The target is a DUF2249 domain-containing protein from Alphaproteobacteria.

Target sequence: MSSEVPGSSWQDADGLHVDTRGLHPPDPMVAILWHIGRPGQFGPITAYFDRNPIFLLPELEELGWRYEYAMCEPDGVRLILRAAT

Starting minibinder sequence: SRRKRAEIRREARRLVREGASLPELQRIGRKYLERFQAALPEDRPNPERTLAQLNDAFAYFLWRLREATRAGGRAEILAVFERFFDAVDALN

Modelled complex:
């Protein structure tokens, strides 16, 4: 019963990837919050967005997560997320 | 217009303290958004991007507000409002 979170995800050598592109708000932010809330998940997570999720960023920090931009362009944003140590 | 948004922030805090219903809380959040939009310059660059970001913020606010009223307390509801207000103001 793994299909209850919006978007798609996969694992590779760089860790978890979460693709939220094409999702309607608020689902991109819902998806990220779901994944970082999983037990044992500390990142790195590569998250893909259509737009800069500036409204999510303060909440990530409150949850003890750091973020870095891997890409931030008008047509797409990629963040690298890690739990703070 | 900053004065009007400050009045709405105070109204939201009062409604939260008084235990206002979800529809009332949603209405005050929408009032803030509408006041912000009304104060935007007509010649603002990238108005479609600004609108998309405001729609993102409001959709996220509605989702968090619903969760906070279902399972959280008044402090969490207030935090949802403050994050929303600050995020909207940052687009100015």
């Amino acid at each position: 019963m793994s299909s209850e979170v919006p978007g798609s995800s996969w694992q590779d050598a760089d860790g978890l990837h979460v693709d939220t592109r094409g999702l309607h708000p608020p689902d991109p932010m819902v998806a990220i919050l779901w994944h970082i809330g999983r037990p044992g998940q500390f990142g790195p997570i590569t998250a893909y967005f259509d737009r800069n999720p500036i409204f999510l960023l303060p909440e990530l920090e409150e949850l003890g997560w750091r973020y870095e931009y891997a890409m931030c362009e008008p047509d797409g944003v990629r963040l690298i997320l890690r739990a703070a140590t | 217009s900053r004065r009007k948004r400050a009045e709405i922030r105070r109204e939201a805090r009062r409604l939260v303290r008084e235990g206002a219903s979800l529809p009332e809380l949603q209405r005050i959040g929408r009032k803030y958004l509408e006041r912000f939009q009304a104060a935007l310059p007509e010649d603002r660059p990238n108005p479609e991007r600004t609108l998309a970001q405001l729609n993102d913020a409001f959709a996220y606010f509605l989702w968090r507000l619903r969760e906070a009223t279902r399972a959280g307390g008044r402090a969490e509801i207030l935090a949802v409002f403050e994050r929303f207000f600050d995020a909207v103001d940052a687009l100015n």

Every structure and binding effect here is a computed estimate, presumably plausible but never measured.

## Variant 1

If we make p.Arg49Glu/p.Gln53Asp in the binder's helix 3, do we lose affinity?

Prediction: No, we gain it, and this becomes the current lead. Gln53 only grazes the target, whereas Asp53 forms a salt bridge with target Arg51 and rests against Ile54 and Phe55. Glu49 brushes the same arginine, where Arg49 had no steady partner. Binder Tyr60 loses target Pro26 and Phe55, but more negative charge near the arginine probably outweighs that.

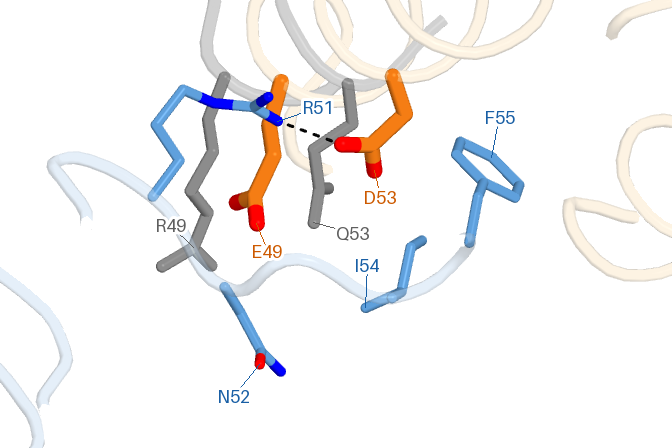
p.Arg49Glu/p.Gln53Asp near target Arg51, Asn52, Ile54 and Phe55, with old side chains gray, new ones orange and target residues blue. Dashes in these pictures mark polar contacts in a single prediction; the text counts only contacts that most of the models share.

## Variant 2

Does p.Tyr60His/p.Arg64Ile, in helix 3, compromise recognition of the target?

Prediction: Yes, recognition is compromised. Binder Tyr60 hydrogen-bonds to target Glu59, and binder Arg64 pairs with its charge. His60 and Ile64 still touch the target, both at Met29, but supply neither polar bond. Leaving the carboxylate without these partners is a likely cost.

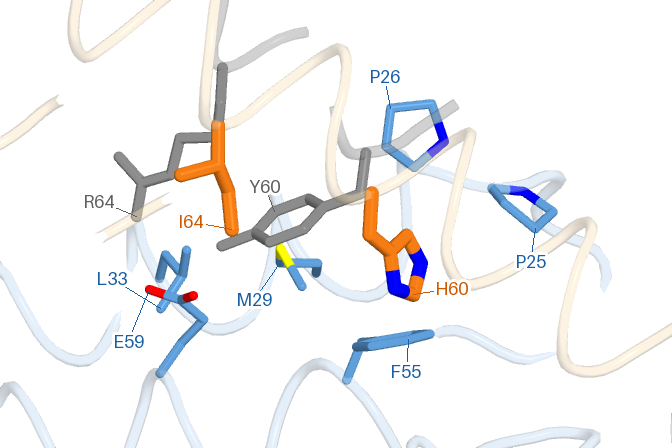
p.Tyr60His/p.Arg64Ile with target Pro25, Pro26, Met29, Leu33, Phe55 and Glu59.

## Variant 3

Does p.Asp56Glu/p.Trp63Met, in helix 3, help or hurt?

Prediction: Neither, so the current lead stays. Binder Glu56 preserves the aspartate's contacts, including a salt bridge with target Arg51. Binder Trp63 covers target Pro26, Val30 and Leu33, while methionine reaches only Pro26. The contacts do not explain why that loss is tolerated.

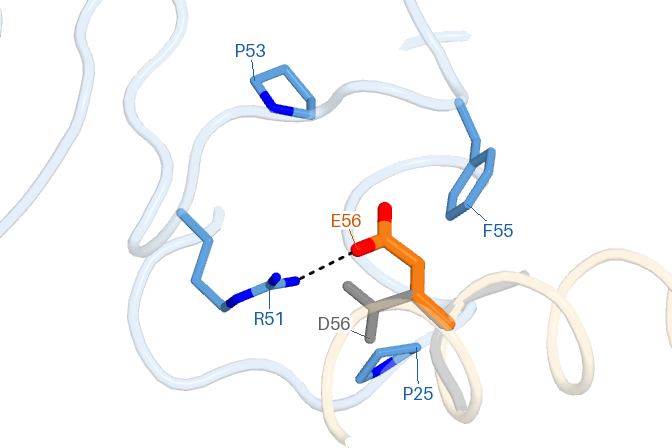
p.Asp56Glu with target Pro25, Arg51, Pro53 and Phe55.

## Variant 4

How does p.Arg83Ala/p.Ala87Leu, in helix 4, look for binding?

Prediction: Poor; binding deteriorates sharply. Trimming binder Arg83 removes salt bridges to target Glu59 and Glu62. Binder Leu87 lies against target Phe55, as the alanine does. Lost charge pairing, crowding by the leucine or both could be responsible.

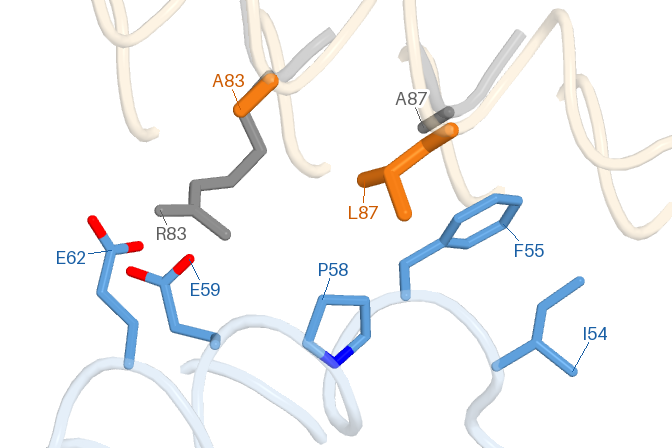
p.Arg83Ala/p.Ala87Leu with target Ile54, Phe55, Pro58, Glu59 and Glu62.

## Variant 5

Is p.Tyr32Phe/p.Ala57Gly likely to make the binder stickier toward the target?

Prediction: Yes, likely stickier, and both replacements carry forward. Position 32, in helix 2, has no steady target contact either way. In helix 3, Gly57 gives up most of the alanine's contact with target Phe55. That ring loses binder Asp56 but gains binder Tyr60 and Phe84, and binder Ala52 adds a backbone hydrogen bond to target Arg51. Removing a methyl may let the ring settle deeper, though Phe32 could also contribute.

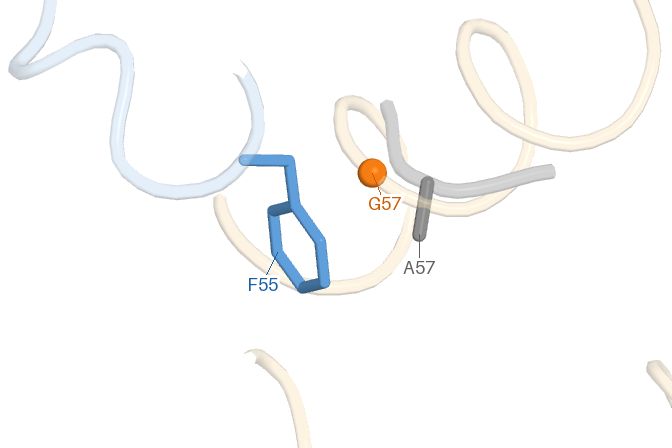
p.Ala57Gly beside target Phe55.

## Variant 6

If we make p.Leu54Val in helix 3, do we lose affinity?

Prediction: Yes, affinity falls. Leucine and valine both merely skim target Phe55, so the contacts offer no explanation. Beta-branched valine may support the helix less well.

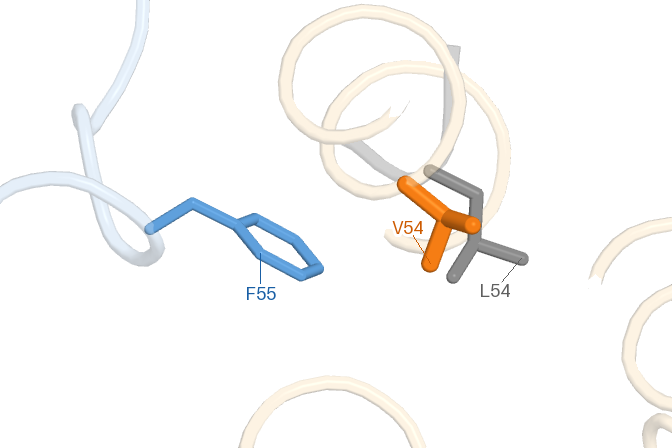
p.Leu54Val beside target Phe55.

## Variant 7

Does p.Leu54Phe compromise recognition of the target?

Prediction: Yes, severely. The faint contact with target Phe55 disappears, which seems too little to account for the drop. Since smaller and larger side chains both fare worse, leucine may best fit the binder's own packing.

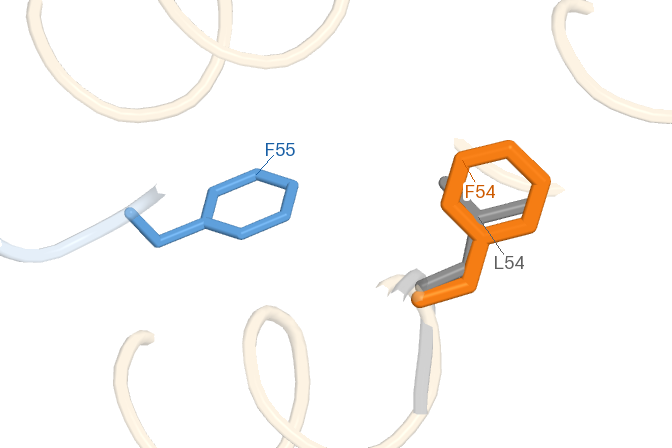
p.Leu54Phe with target Phe55.

## Variant 8

Does p.Ala52Tyr/p.Trp63Leu, in helix 3, help or hurt?

Prediction: It hurts badly. In the current lead, Ala52 makes a backbone hydrogen bond to target Arg51, and Trp63 spans target Pro26, Val30 and Leu33. The variant cannot be placed reliably on the target, so its contacts are unknown and neither replacement can be singled out.

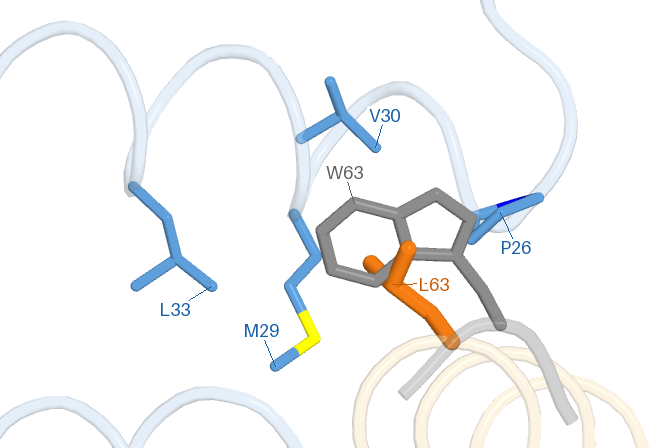
p.Trp63Leu with target Pro26, Met29, Val30 and Leu33.

## Variant 9

How does p.Gly57Leu/p.Trp63Tyr, in helix 3, look for binding?

Prediction: Poor; binding deteriorates greatly. Leu57 presses on target Phe55, while binder Phe84 and Val88 lose that ring and binder Ala52 loses its hydrogen bond. Tyr63 keeps target Pro26 and Val30 but misses Leu33. The leucine may act as a wedge, although the smaller aromatic could share the blame.

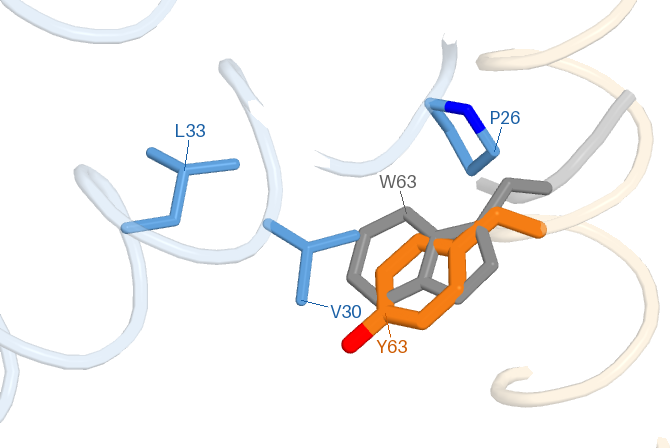
p.Trp63Tyr with target Pro26, Val30 and Leu33.

## Variant 10

Is p.Gly57Phe likely to make the binder stickier?

Prediction: No, likely far less sticky. The new ring meets target Phe55, but binder Phe84 loses its contact there. The hydrogen bonds from binder Ala52 to target Arg51 and from binder Tyr60 to target Glu59 also vanish. This lone replacement suggests that bulk at 57 obstructs the surrounding fit.

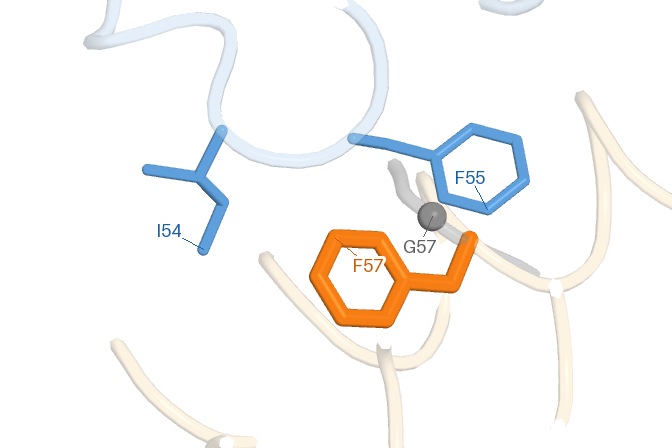
p.Gly57Phe with target Ile54 and Phe55.

## Variant 11

If we make p.Asp53Gly in helix 3, do we lose affinity?

Prediction: Yes, affinity falls. Glycine gives up the salt bridge with target Arg51 and the contact with Ile54, only brushing Phe55. Binder Ala52 loses its hydrogen bond too. The acid probably matters, though glycine may also loosen the helix.

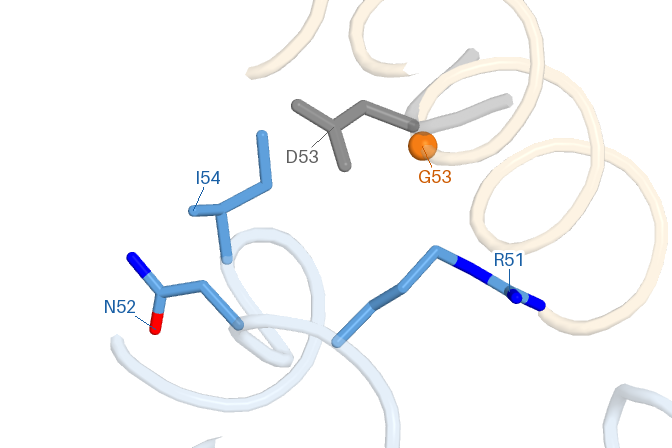
p.Asp53Gly with target Arg51, Asn52 and Ile54.

## Variant 12

Does p.Gly57Phe/p.Arg64Asn, in helix 3, compromise recognition?

Prediction: Yes, recognition suffers greatly. Phe57 leans on target Ile54 and Phe55, and the binder shifts position. The short, neutral Asn64 loses the arginine's salt bridge to target Glu59 and just grazes target Met29. Phe57 is very damaging alone, so the asparagine's share is unclear.

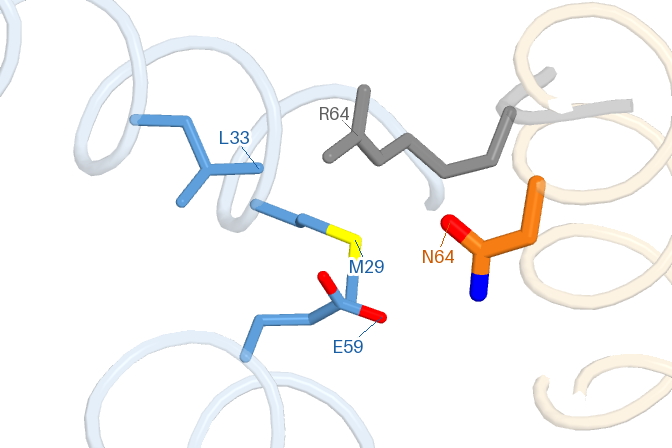
p.Arg64Asn with target Met29, Leu33 and Glu59.

## Variant 13

Does p.Val88Trp/p.Leu91Arg, in helix 4, help or hurt?

Prediction: It hurts a great deal. Trp88 retains the valine's contact with target Phe55, but Arg91 keeps only target Ile54, where leucine touches both. Binder Asp53 and Arg83 lose their respective salt bridges to target Arg51 and Glu62. Bulk and charge at this hydrophobic patch may unsettle the wider interface.

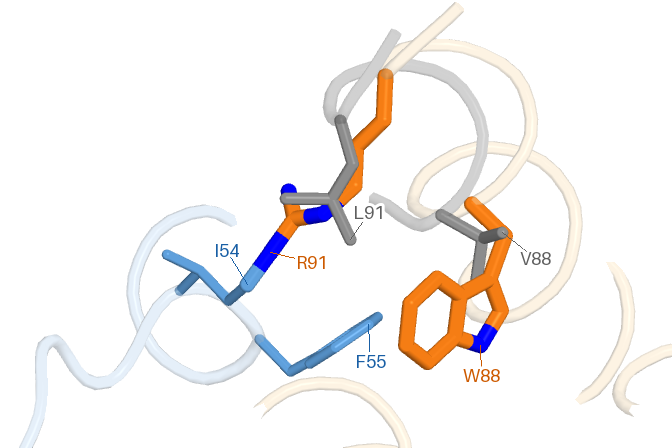
p.Val88Trp/p.Leu91Arg with target Ile54 and Phe55.

## Variant 14

How does p.Asp56Pro/p.Ala87Arg look for binding?

Prediction: Very poor, and no reliable bound arrangement emerges. In the current lead, Asp56 touches target Pro25 and pairs with target Arg51, while Ala87 sits against target Phe55. Proline removes the charge and could distort helix 3, and arginine in helix 4 could crowd the ring, but both explanations are conjecture.

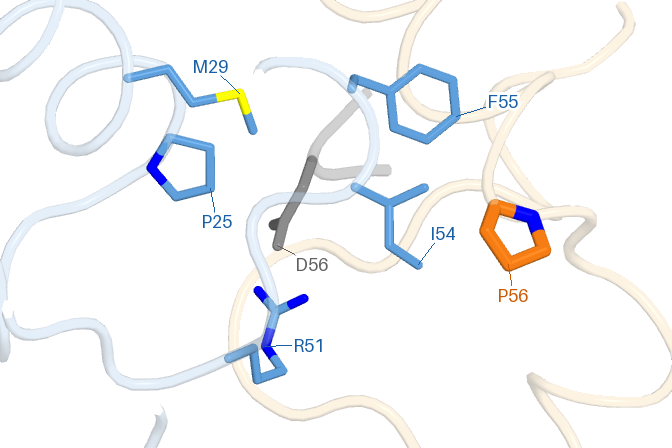
p.Asp56Pro laid onto the current lead's pose, with target Pro25, Met29, Arg51, Ile54 and Phe55.

## Variant 15

Is p.Arg64His, in helix 3, likely to make the binder stickier?

Prediction: Yes, likely stickier, and it becomes the current lead. His64 hydrogen-bonds to target Glu59 and nestles against it, replacing the arginine's salt bridge. Binder Arg83 also loses its bridge to that glutamate, and binder Ala52 its hydrogen bond. A compact polar ring may fit here better than a long, flexible cation.

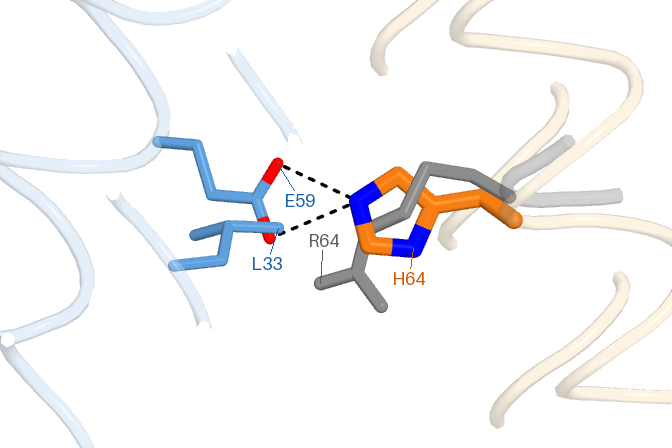
p.Arg64His with target Leu33 and Glu59.

## Variant 16

If we make p.Asp53Pro/p.Ala87Ile, do we lose affinity?

Prediction: Yes, affinity falls steeply. Pro53 still touches target Ile54 but cannot form the salt bridge to Arg51, and it may strain helix 3. In helix 4, Ile87 reaches target Pro58 as well as Phe55, while binder Leu91 loses that ring. Either replacement could drive the decline.

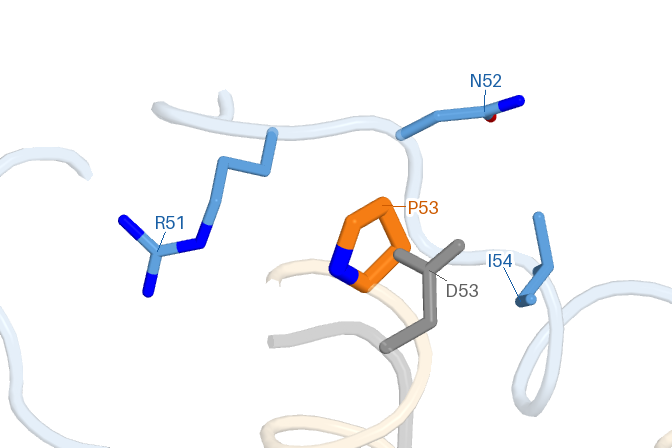
p.Asp53Pro with target Arg51, Asn52 and Ile54.

## Variant 17

Does p.Ala59Glu, in helix 3, compromise recognition?

Prediction: No, recognition is essentially unaffected, and the current lead stays. The binder's new glutamate lies against target Pro25 and Pro26, as alanine does. Target Arg51 loses its salt bridge with binder Asp53 but gains contact with binder Ala52. Position 59 appears to have room for a longer side chain.

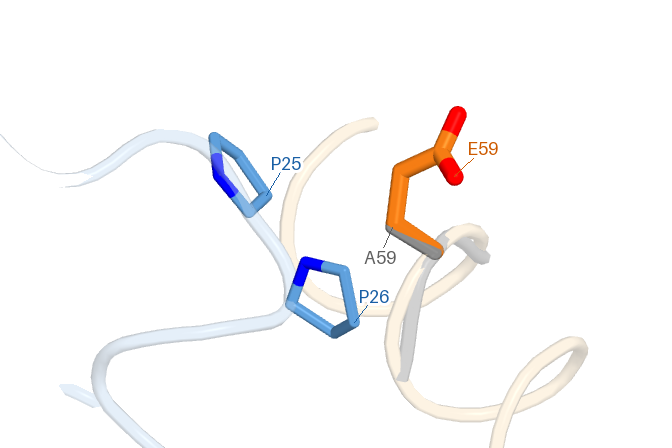
p.Ala59Glu with target Pro25 and Pro26.

## Variant 18

Does p.Trp63Tyr/p.His64Gln, in helix 3, help or hurt?

Prediction: It hurts severely. Gln64 preserves a hydrogen bond to target Glu59, but Tyr63 falls short of target Leu33. Binder Tyr60 also loses target Leu33, Leu56 and its bond to Glu59. Since Variant 3 tolerates losing Leu33, the broader disturbance of Tyr60 may matter more.

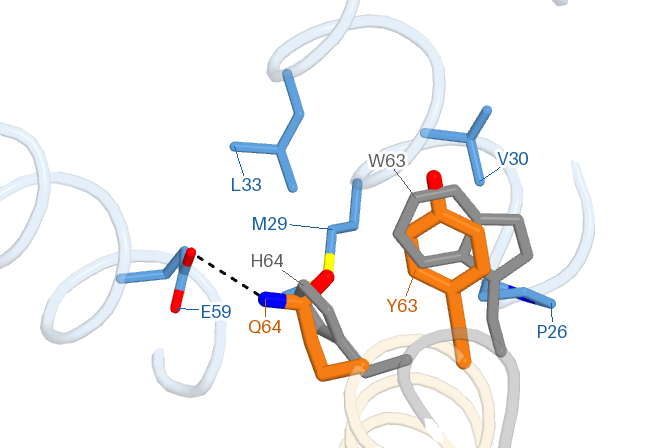
p.Trp63Tyr/p.His64Gln with target Pro26, Met29, Val30, Leu33 and Glu59.

## Which design comes out ahead?

Variant 15 is the overall best. It carries p.Tyr32Phe/p.Arg49Glu/p.Gln53Asp/p.Ala57Gly/p.Arg64His and is predicted to bind far better than the start, with a confidently modelled interface.

Final sequence: SRRKRAEIRREARRLVREGASLPELQRIGRKFLERFQAALPEDRPNPEETLADLNDGFAYFLWHLREATRAGGRAEILAVFERFFDAVDALN

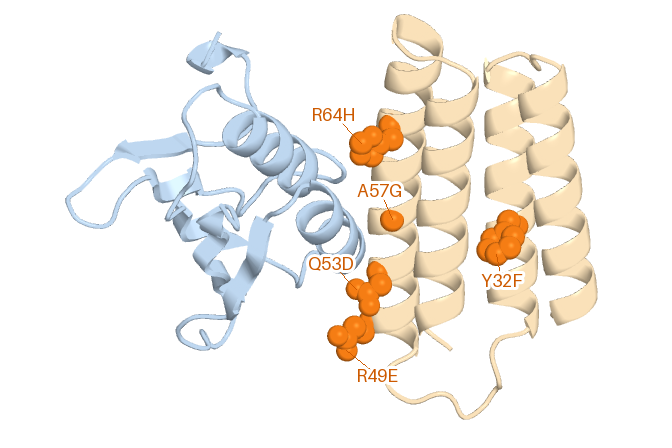
The final complex, with the target pale blue, the binder pale orange and side chains that differ from the start as orange spheres.

## What does this target want from a binder?

The predictions favor a hydrophobic cradle for target Phe55, built from binder Tyr60, Phe84, Ala87, Val88 and Leu91, with glycine at 57 apparently leaving room and leucine retained at 54. Binder Ala59 and Trp63 cover the neighboring surface of target Pro25, Pro26, Val30 and Leu33. Glutamate is tolerated at binder position 59, as is methionine at 63 alongside Glu56.

Around this core they favor acids at binder positions 53 and 56 for target Arg51, hydrogen bonds from binder Tyr60 and His64 to target Glu59, and binder Arg83 opposite target Glu62.

In the binder, they disfavor bulk at 57, valine or phenylalanine at 54, and glycine at 53. Proline in helix 3, larger residues at 87 or 88, arginine at 91, and leucine or tyrosine at 63 also look best avoided, though that evidence comes only from paired replacements.